The starting design is an antibody Fv that sits against strands and an adjoining loop of its target, a Clostridium transporter (possibly a single domain of it). All structures and outcomes here come from a structural model and, though plausible, have not been checked by experiment.

Target: MGNLISPSPISAPPNSIPSKSRGYNNIDLTGVNINGNALKGLMFKPIYMWLRDGTEFWCWISYIFSPHLGGFMWDGFRWINFEVDLRKIDVYSD

Starting design: VH: QVQLQESGPGLVKPSQTLSLTCSFSGFSLRTALTGIGWIRQPSGKGLEWLAHIEYDDKKNYNPSLKSRLTISKDTSKNQVSLKITSVTAADTAVYFCAHLNIRYRVFRYWGQGTLVTVSS VL: DIQMTQSTSSLSASVGDRVTITCRASQSISKNLNWYQQKPGKAVKLLIYYADNLASGVPSRFSGSGSGTDYTLTISSLQQEDFATYFCQQGWSSRLTFGQGTKLEIK

In silico complex, binder last:
């Protein structure tokens, strides 16, 4: 058996924000066809996320339990707990 | 590199409306937990918070000036504006805009400030 | 509104001294206390957020402490570049308030 504790972020995210146009679209607006599986390859590292309401932030995905994902979000000073509904995600980038 | 810059009229006559613009770069007002605040400092005096606007369009005003203040944002232009109506000599001050982190309500990065003088 | 009081308006000290600046809130603010440095003609600089967290790029000689209503900023070994006015500010209320400032003069 490996470790029972998920990796946690210990460093600040990158200084530069990725281009939204180079990100992966979470294009199914119905919520029925949310691409949670594609996000599994981006877990346990800093990624940039754009929500459909226009909000954007660095995050660190620790779990994906449809219809949610969660882990940590960068608040500008440290990583804090967060969770979001997959249907709210517009674009994400690593 | 985060930068903020205030622009304003320099001189305003009493009873007129003071309009200030904060232009910023190196961050987006779309970023979660981000805001822009306005703070002023009369010559030789302390800092007075005036207003702030948040990424989700929530607005807060200093209650002692609330009826005179209007804050607004243009997120696509990276600009925040403040208007102060019916100015008097008491409104003469250096005006700062600053990045606000909403979680700690802390002004992380400040502009250099712009002097506004209210004089006939 | 929450009033922030810095009881000392001016303080003189020598290079190398340990300096403590105090700030008192009119009610408990649960460590929602930030410290700033202002030098004449310069932009204000964040030193400490949430009572005791050092902001990025701030020298380690600066530290903050306190809880409830009583907070302090400490400079462990004063340097010549530390001549400035220091402000505390509470972030507990959405109606933000500053202390009146403490001017630190180097002799």
């Amino acid at each position: 058996m490996g470790n029972l504790i998920s990796p946690s972020p210990i460093s600040a995210p990158p200084n530069s924000i990725p281009s939204k146009s180079r990100g992966y679209n979470n294009i199914d607006l119905t919520g029925v066809n949310i691409n949670g599986n594609a996000l599994k390859g981006l877990m346990f590292k800093p990624i940039y996320m754009w929500l459909r309401d226009g909000t954007e932030f660095w995050c660190w995905i620790s779990y994906i339990f449809s219809p949610h994902l969660g882990g940590f979000m960068w608040d500008g000073f440290r990583w804090i707990n967060f969770e979001v509904d997959l249907r709210k995600i517009d674009v994400y980038s690593d | 590199q985060v930068q903020l810059q205030e622009s304003g009229p320099g001189l305003v006559k009493p009873s007129q409306t003071l309009s200030l613009t904060c232009s910023f770069s190196g961050f987006s007002l779309r970023t979660a937990l981000t805001g822009i605040g306005w703070i002023r400092q009369p010559s030789g005096k302390g800092l007075e918070w005036l207003a702030h606007i948040e990424y989700d369009d929530k607005k807060n005003y200093n209650p002692s000036l609330k009826s005179r203040l209007t804050i607004s944002k243009d997120t696509s232009k990276n600009q925040v504006s403040l208007k102060i109506t019916s100015v008097t000599a008491a409104d003469t001050a250096v005006y700062f805009c600053a990045h606000l982190n909403i979680r700690y309500r802390v002004f992380r990065y400040w502009g250099q400030g712009t002097l506004v003088t209210v004089s006939s | 509104d929450i009033q922030m009081t810095q009881s000392t308006s001016s303080l003189s000290a020598s290079v190398g001294d340990r300096v403590t600046i105090t700030c008192r809130a009119s009610q408990s603010i649960s460590k929602n206390l930030n410290w700033y440095q202002q030098k004449p003609g310069k932009a204000v600089k964040l030193l400490i957020y949430y009572a005791d967290n050092l902001a990025s790029g701030v020298p380690s000689r600066f530290s903050g402490s306190g809880s409830g209503t009583d907070y302090t900023l400490t400079i462990s070994s004063l340097q010549q570049e530390d001549f400035a006015t220091y402000f505390c500010q509470q972030g507990w209320s959405s109606r933000l308030t500053f202390g009146q400032g403490t001017k630190l003069e180097i002799k």

HC and LC mark the binder's heavy and light chains, each numbered sequentially. In CDR-H1, HC Arg30 and Ala32 form backbone-to-backbone hydrogen bonds with target Glu56. CDR-H3 meets the target loop from Asp75 to Arg78 and, with LC Leu46 and Tyr49, surrounds target Phe77. Each round alters the reference, meaning the best design so far.

In round 1, what do HC Arg30Ser and LC Ser93Thr do? The arginine lies against target Glu56, while LC Ser93 has no lasting target contact.

Prediction: Computed binding goes down. HC Ser30 keeps the backbone bond and packing with target Glu56, and LC Thr93 stays uninvolved. Losing a positive charge beside the glutamate may be the cost.

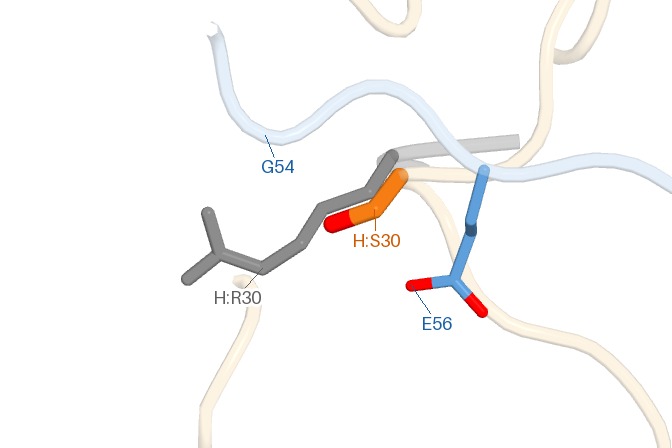
HC Arg30Ser near target Gly54 and Glu56, with the old side chain gray, the new one orange and target residues blue. Here and below, any dashes link polar atoms that lie close in one sampled model; the text goes by what most predictions agree on, which may be fewer bonds.

How does HC Arg30Glu, beside target Glu56, fare in round 2?

Prediction: It is expected to hurt severely. The variant has no reliable placement, but repulsion between the two glutamates is a plausible cause.

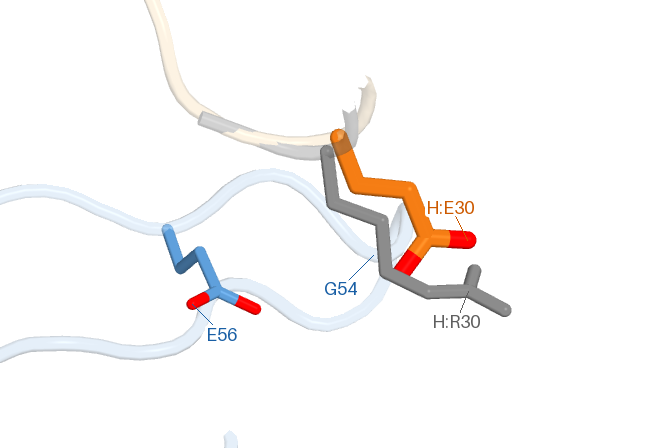
HC Arg30Glu, overlaid on the reference pose, with target Gly54 and Glu56.

What follows from HC Arg103Gly and LC Tyr49Asp in round 3? The arginine forms a salt bridge with target Asp75 and touches target Ile80; the tyrosine rests on target Phe77.

Prediction: Computed binding drops sharply, leaving the pose uncertain. Glycine cannot form the salt bridge, and aspartate puts charge beside a nonpolar ring; either could be responsible.

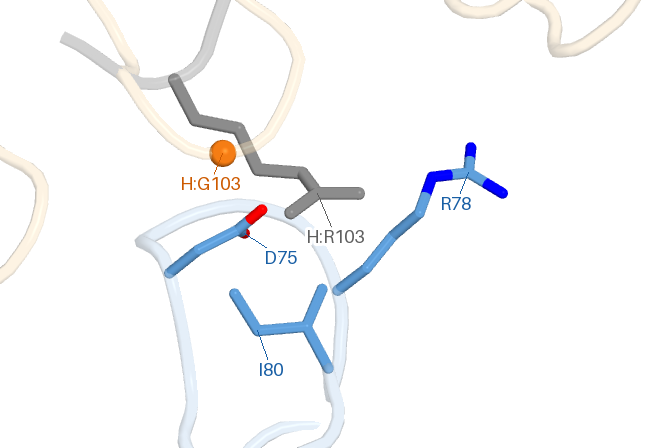
HC Arg103Gly with target Asp75, Arg78 and Ile80.

Round 4 pairs HC Arg30Asn with LC Tyr49Met, replacing residues that touch target Glu56 and Phe77, respectively. What happens?

Prediction: This is expected to be a far weaker binder, and its contacts cannot be read reliably. Both the lost charge and the lost aromatic ring may contribute.

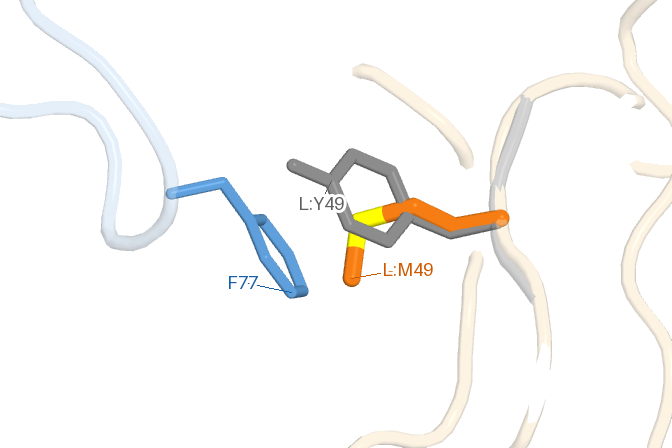
LC Tyr49Met, overlaid on the reference pose, with target Phe77.

In round 5, what does HC Arg30Ser do alone at the contact with target Glu56?

Prediction: It is predicted to impair binding. The backbone bond and packing survive, which suggests that arginine's charge or reach adds something of its own.

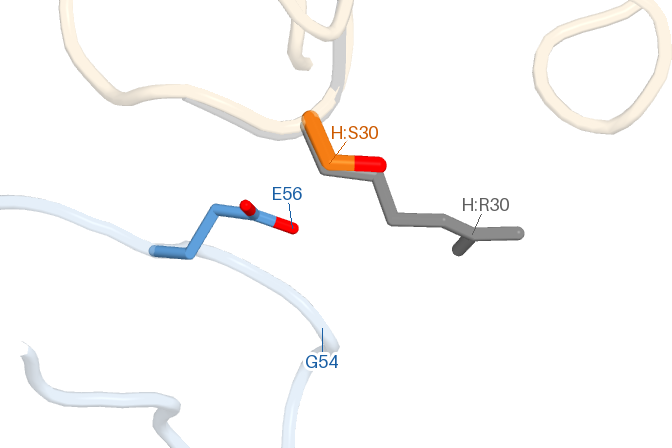
HC Arg30Ser beside target Gly54 and Glu56.

How do HC Arg103Tyr and Arg108Lys fare in round 6? The first arginine pairs with target Asp75; the second bonds to the backbone of target Gly76 and leans on target Phe77.

Prediction: They are expected to hurt greatly, and no dependable pose emerges. Tyrosine lacks the charge for a salt bridge and lysine lacks arginine's flat, hydrogen-bonding tip, so both could loosen the hold on this loop.

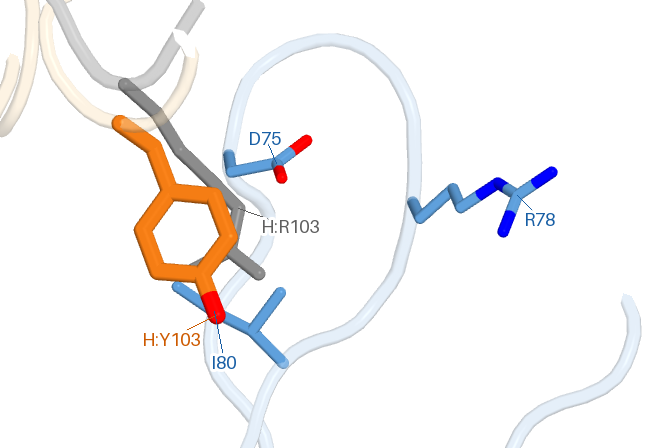
HC Arg103Tyr with target Asp75, Arg78 and Ile80.

Round 7 brings HC Ser28Asn and Thr31Phe. Both original residues graze target Glu56, and the threonine also brushes target Tyr48. What is the effect?

Prediction: Computed binding falls. HC Asn28 still only skims target Glu56, while HC Phe31 packs against target Ile17 and Glu56. These contacts do not explain the decline.

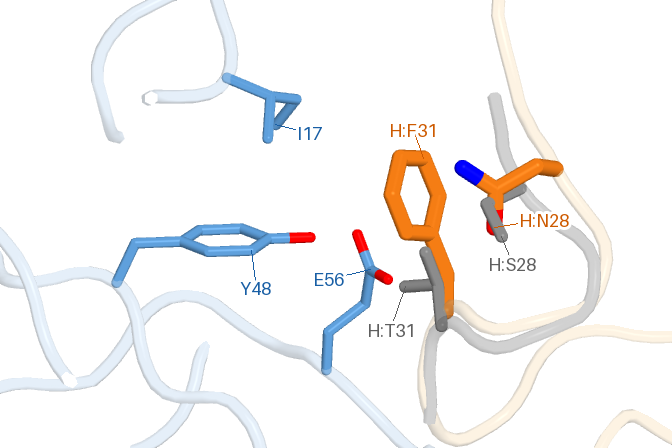
HC Thr31Phe and Ser28Asn with target Ile17, Tyr48 and Glu56.

What does LC Asn53Lys do in round 8, replacing a CDR-L2 residue with no persistent target contact?

Prediction: The variant is expected to be a weaker binder. The lysine lies near target Arg78, where like charges probably repel. The starting design remains the reference.

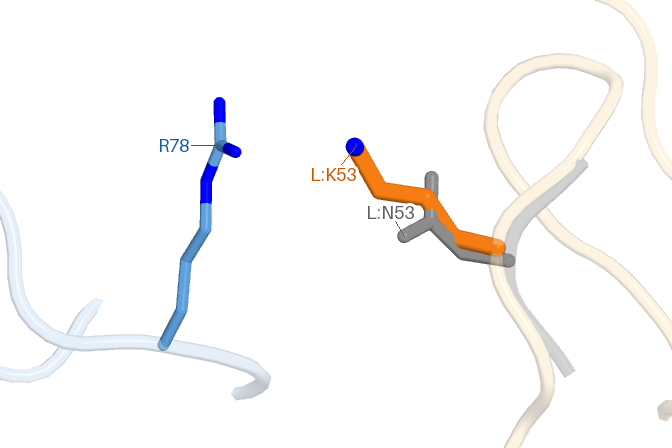
LC Asn53Lys with target Arg78.

Round 9 combines HC Arg30Asn, at target Glu56, with HC Leu33Asn, whose leucine lies against target Met73 and Asp75. How does binding respond?

Prediction: The pair is predicted to impair binding severely, with no trustworthy placement. Besides the lost charge, a small polar side chain may suit the methionine poorly.

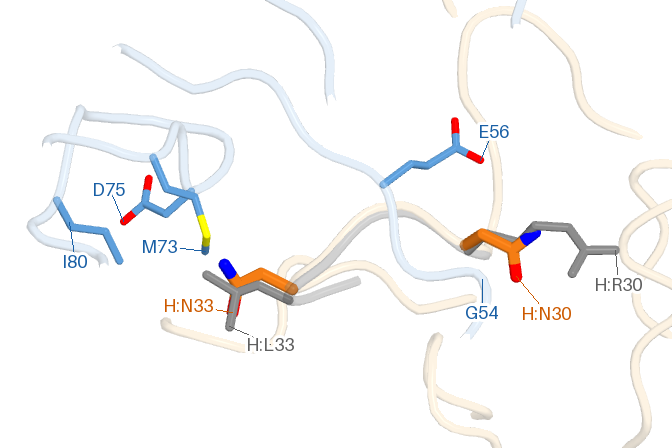
HC Arg30Asn and Leu33Asn with target Gly54, Glu56, Met73, Asp75 and Ile80.

In round 10, what does HC Leu33Phe do at that same contact with target Met73 and Asp75?

Prediction: It is predicted to improve binding and enters the reference. Phenylalanine keeps both contacts and reaches target Ile80, probably covering the hydrophobic patch more fully. Elsewhere, HC Thr31 gains a hydrogen bond to target Tyr48, and HC Tyr104 now packs against target Asp75.

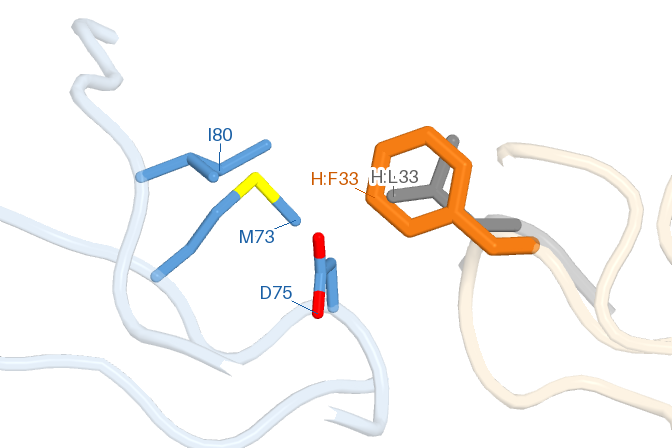
HC Leu33Phe with target Met73, Asp75 and Ile80.

How does HC Arg30Ser fare on this reference in round 11? Besides engaging target Glu56, the arginine here touches target Gly54 and bonds to the backbone of target Asp53 and Gly54.

Prediction: It is expected to hurt. Serine retains only the contacts with target Glu56, presumably being too short for the others, and HC Thr31 loses its bond to target Tyr48.

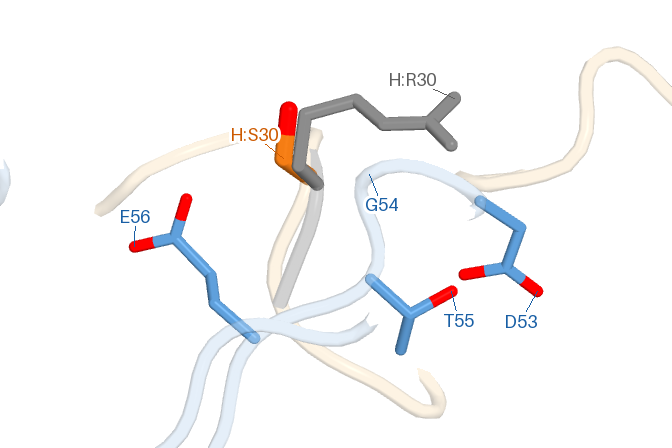
HC Arg30Ser with target Asp53, Gly54, Thr55 and Glu56.

What comes of HC Phe33Tyr and Tyr104Gly in round 12? HC Phe33 covers target Met73, Asp75 and Ile80; HC Tyr104 hydrogen-bonds to target Asp75 and Arg78 and packs against target Asp75 and Phe77.

Prediction: Computed binding goes down steeply, and the pose is unresolved. The added hydroxyl may fit the hydrophobic patch badly, while glycine removes a well-connected ring; their effects cannot be separated.

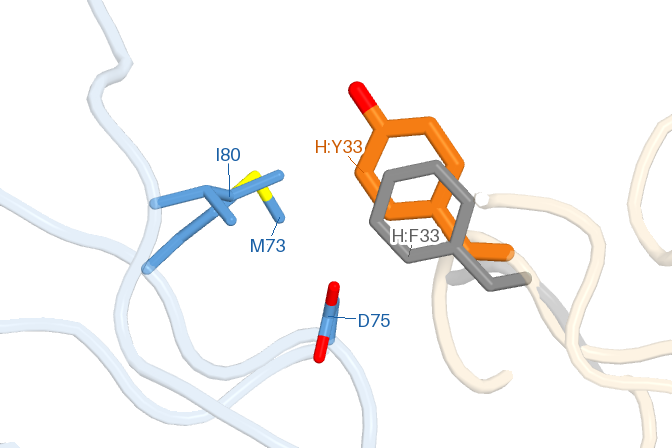
HC Phe33Tyr with target Met73, Asp75 and Ile80.

Round 13 joins HC Thr31Tyr to LC Asn53Lys. The threonine hydrogen-bonds to target Tyr48, and the asparagine has no regular target partner. What results?

Prediction: Computed binding goes up, and both substitutions carry forward. HC Tyr31 nestles against target Tyr48, Glu56, Phe57, Trp58 and Trp74, bonding to the backbone of both tryptophans. LC Lys53 again sits near target Arg78, which loses its bond to HC Tyr104. Since the lysine alone is unfavorable in round 8, the tyrosine probably supplies the gain. Its hydroxyl may anchor the ring in a way that round 7's phenylalanine cannot.

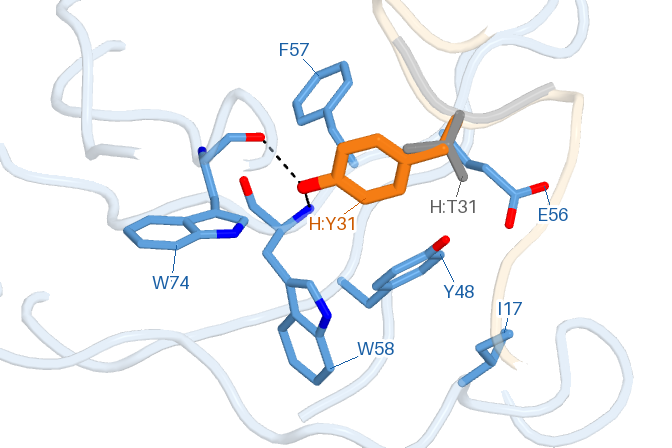
HC Thr31Tyr with target Ile17, Tyr48, Glu56, Phe57, Trp58 and Trp74.

What do HC Val106Ile and Arg108Trp do in round 14? Both original residues touch target Phe77, and the arginine also bonds to the backbone of target Gly76.

Prediction: A weaker binder is expected. Both new residues contact target Phe77, but LC Leu46 no longer does, and the bond to target Gly76 is gone. The added bulk may disturb the fit, outweighing any relief as LC Lys53 parts from target Arg78.

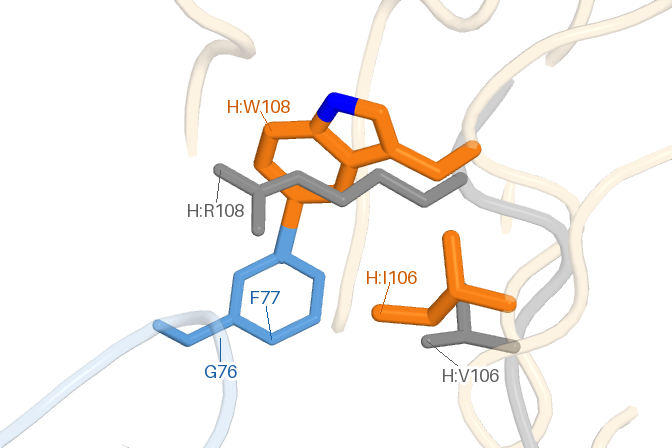
HC Arg108Trp and Val106Ile with target Gly76 and Phe77.

Round 15 makes HC Tyr55Phe and LC Ser93Gly. The tyrosine, in CDR-H2, rests on target Thr55, while the serine has no stable target contact. What is the effect?

Prediction: The pair is expected to help and joins the reference. HC Phe55 still rests on target Thr55, and LC Gly93 gains no contact, so the contacts reveal neither the reason nor which substitution matters.

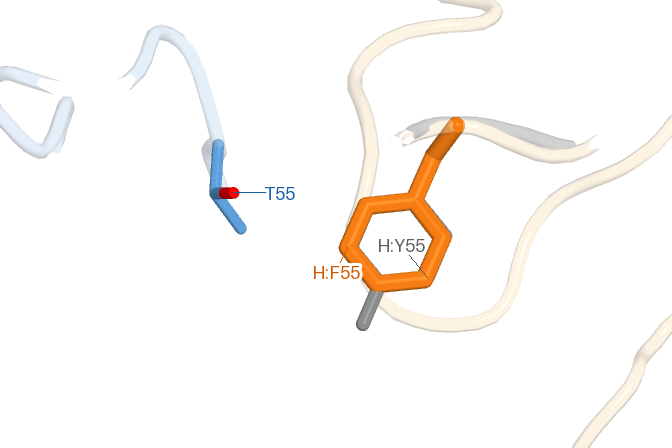
HC Tyr55Phe with target Thr55.

In round 16, how do HC Arg103Gly and Arg108Tyr fare? The first arginine engages target Asp75 and Ile80, the second target Gly76 and Phe77.

Prediction: They are predicted to impair binding greatly, and the variant cannot be placed with confidence. Losing the salt bridge, the bond to the target backbone, or both is the likely cause.

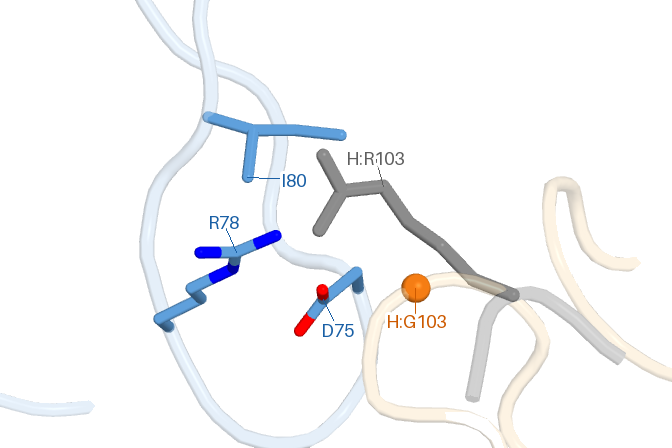
HC Arg103Gly near target Asp75, Arg78 and Ile80.

What happens with HC Arg30Ser and Tyr31Thr in round 17? The arginine touches target Gly54 and Glu56, and the tyrosine lies among the target's aromatic residues.

Prediction: This is expected to be a much weaker binder. HC Ser30 holds only target Glu56, and HC Thr31 makes just a hydrogen bond to target Tyr48. Losing the ring's packing and hydrogen bonds probably compounds the cost of removing arginine.

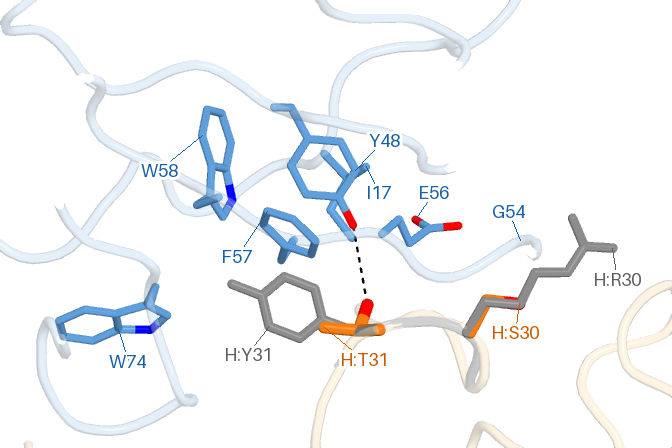
HC Tyr31Thr and Arg30Ser with target Ile17, Tyr48, Gly54, Glu56, Phe57, Trp58 and Trp74.

The best design overall is the reference from round 15, predicted to bind far better than the start. It carries HC Thr31Tyr, Leu33Phe and Tyr55Phe, with LC Asn53Lys and Ser93Gly.

Final design: VH: QVQLQESGPGLVKPSQTLSLTCSFSGFSLRYAFTGIGWIRQPSGKGLEWLAHIEFDDKKNYNPSLKSRLTISKDTSKNQVSLKITSVTAADTAVYFCAHLNIRYRVFRYWGQGTLVTVSS VL: DIQMTQSTSSLSASVGDRVTITCRASQSISKNLNWYQQKPGKAVKLLIYYADKLASGVPSRFSGSGSGTDYTLTISSLQQEDFATYFCQQGWGSRLTFGQGTKLEIK

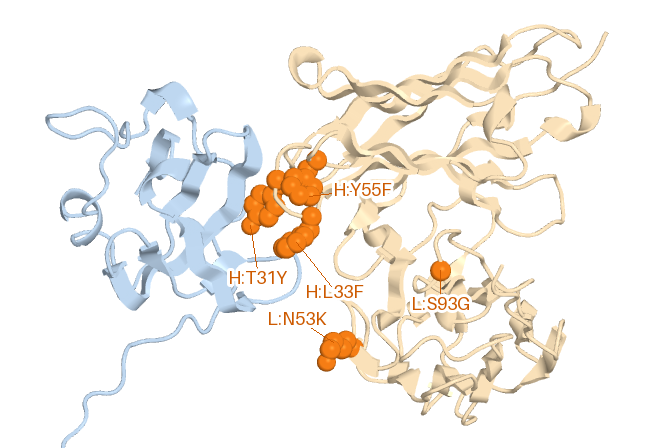
The whole final complex, with the target pale blue, the binder pale orange and side chains that differ from the start as orange spheres.

Along the target's strands, the predictions favor a CDR-H1 that pairs its backbone with target Glu56 and presents three kinds of side chain. HC Arg30 offers length and positive charge beside that glutamate. HC Tyr31 offers a hydrogen-bonding ring to the aromatic surface around target Trp58 and Trp74. HC Phe33 lays a nonpolar ring over target Met73 and Ile80. HC Phe55, on target Thr55, is supported only in combination with LC Gly93.

At the target's loop, the predictions favor keeping the positive HC Arg103 and hydrogen-bonding HC Tyr104 on target Asp75, and HC Arg108 on the backbone of target Gly76. HC Asn101 and Val106 and LC Leu46 and Tyr49 help enclose target Phe77. The evidence here comes from contacts and paired substitutions, so individual contributions are uncertain. The predictions disfavor short or acidic residues at HC position 30, stripping or crowding the side chains around target Asp75 and Phe77, and probably positive charge at LC position 53 near target Arg78, even though the final design carries it.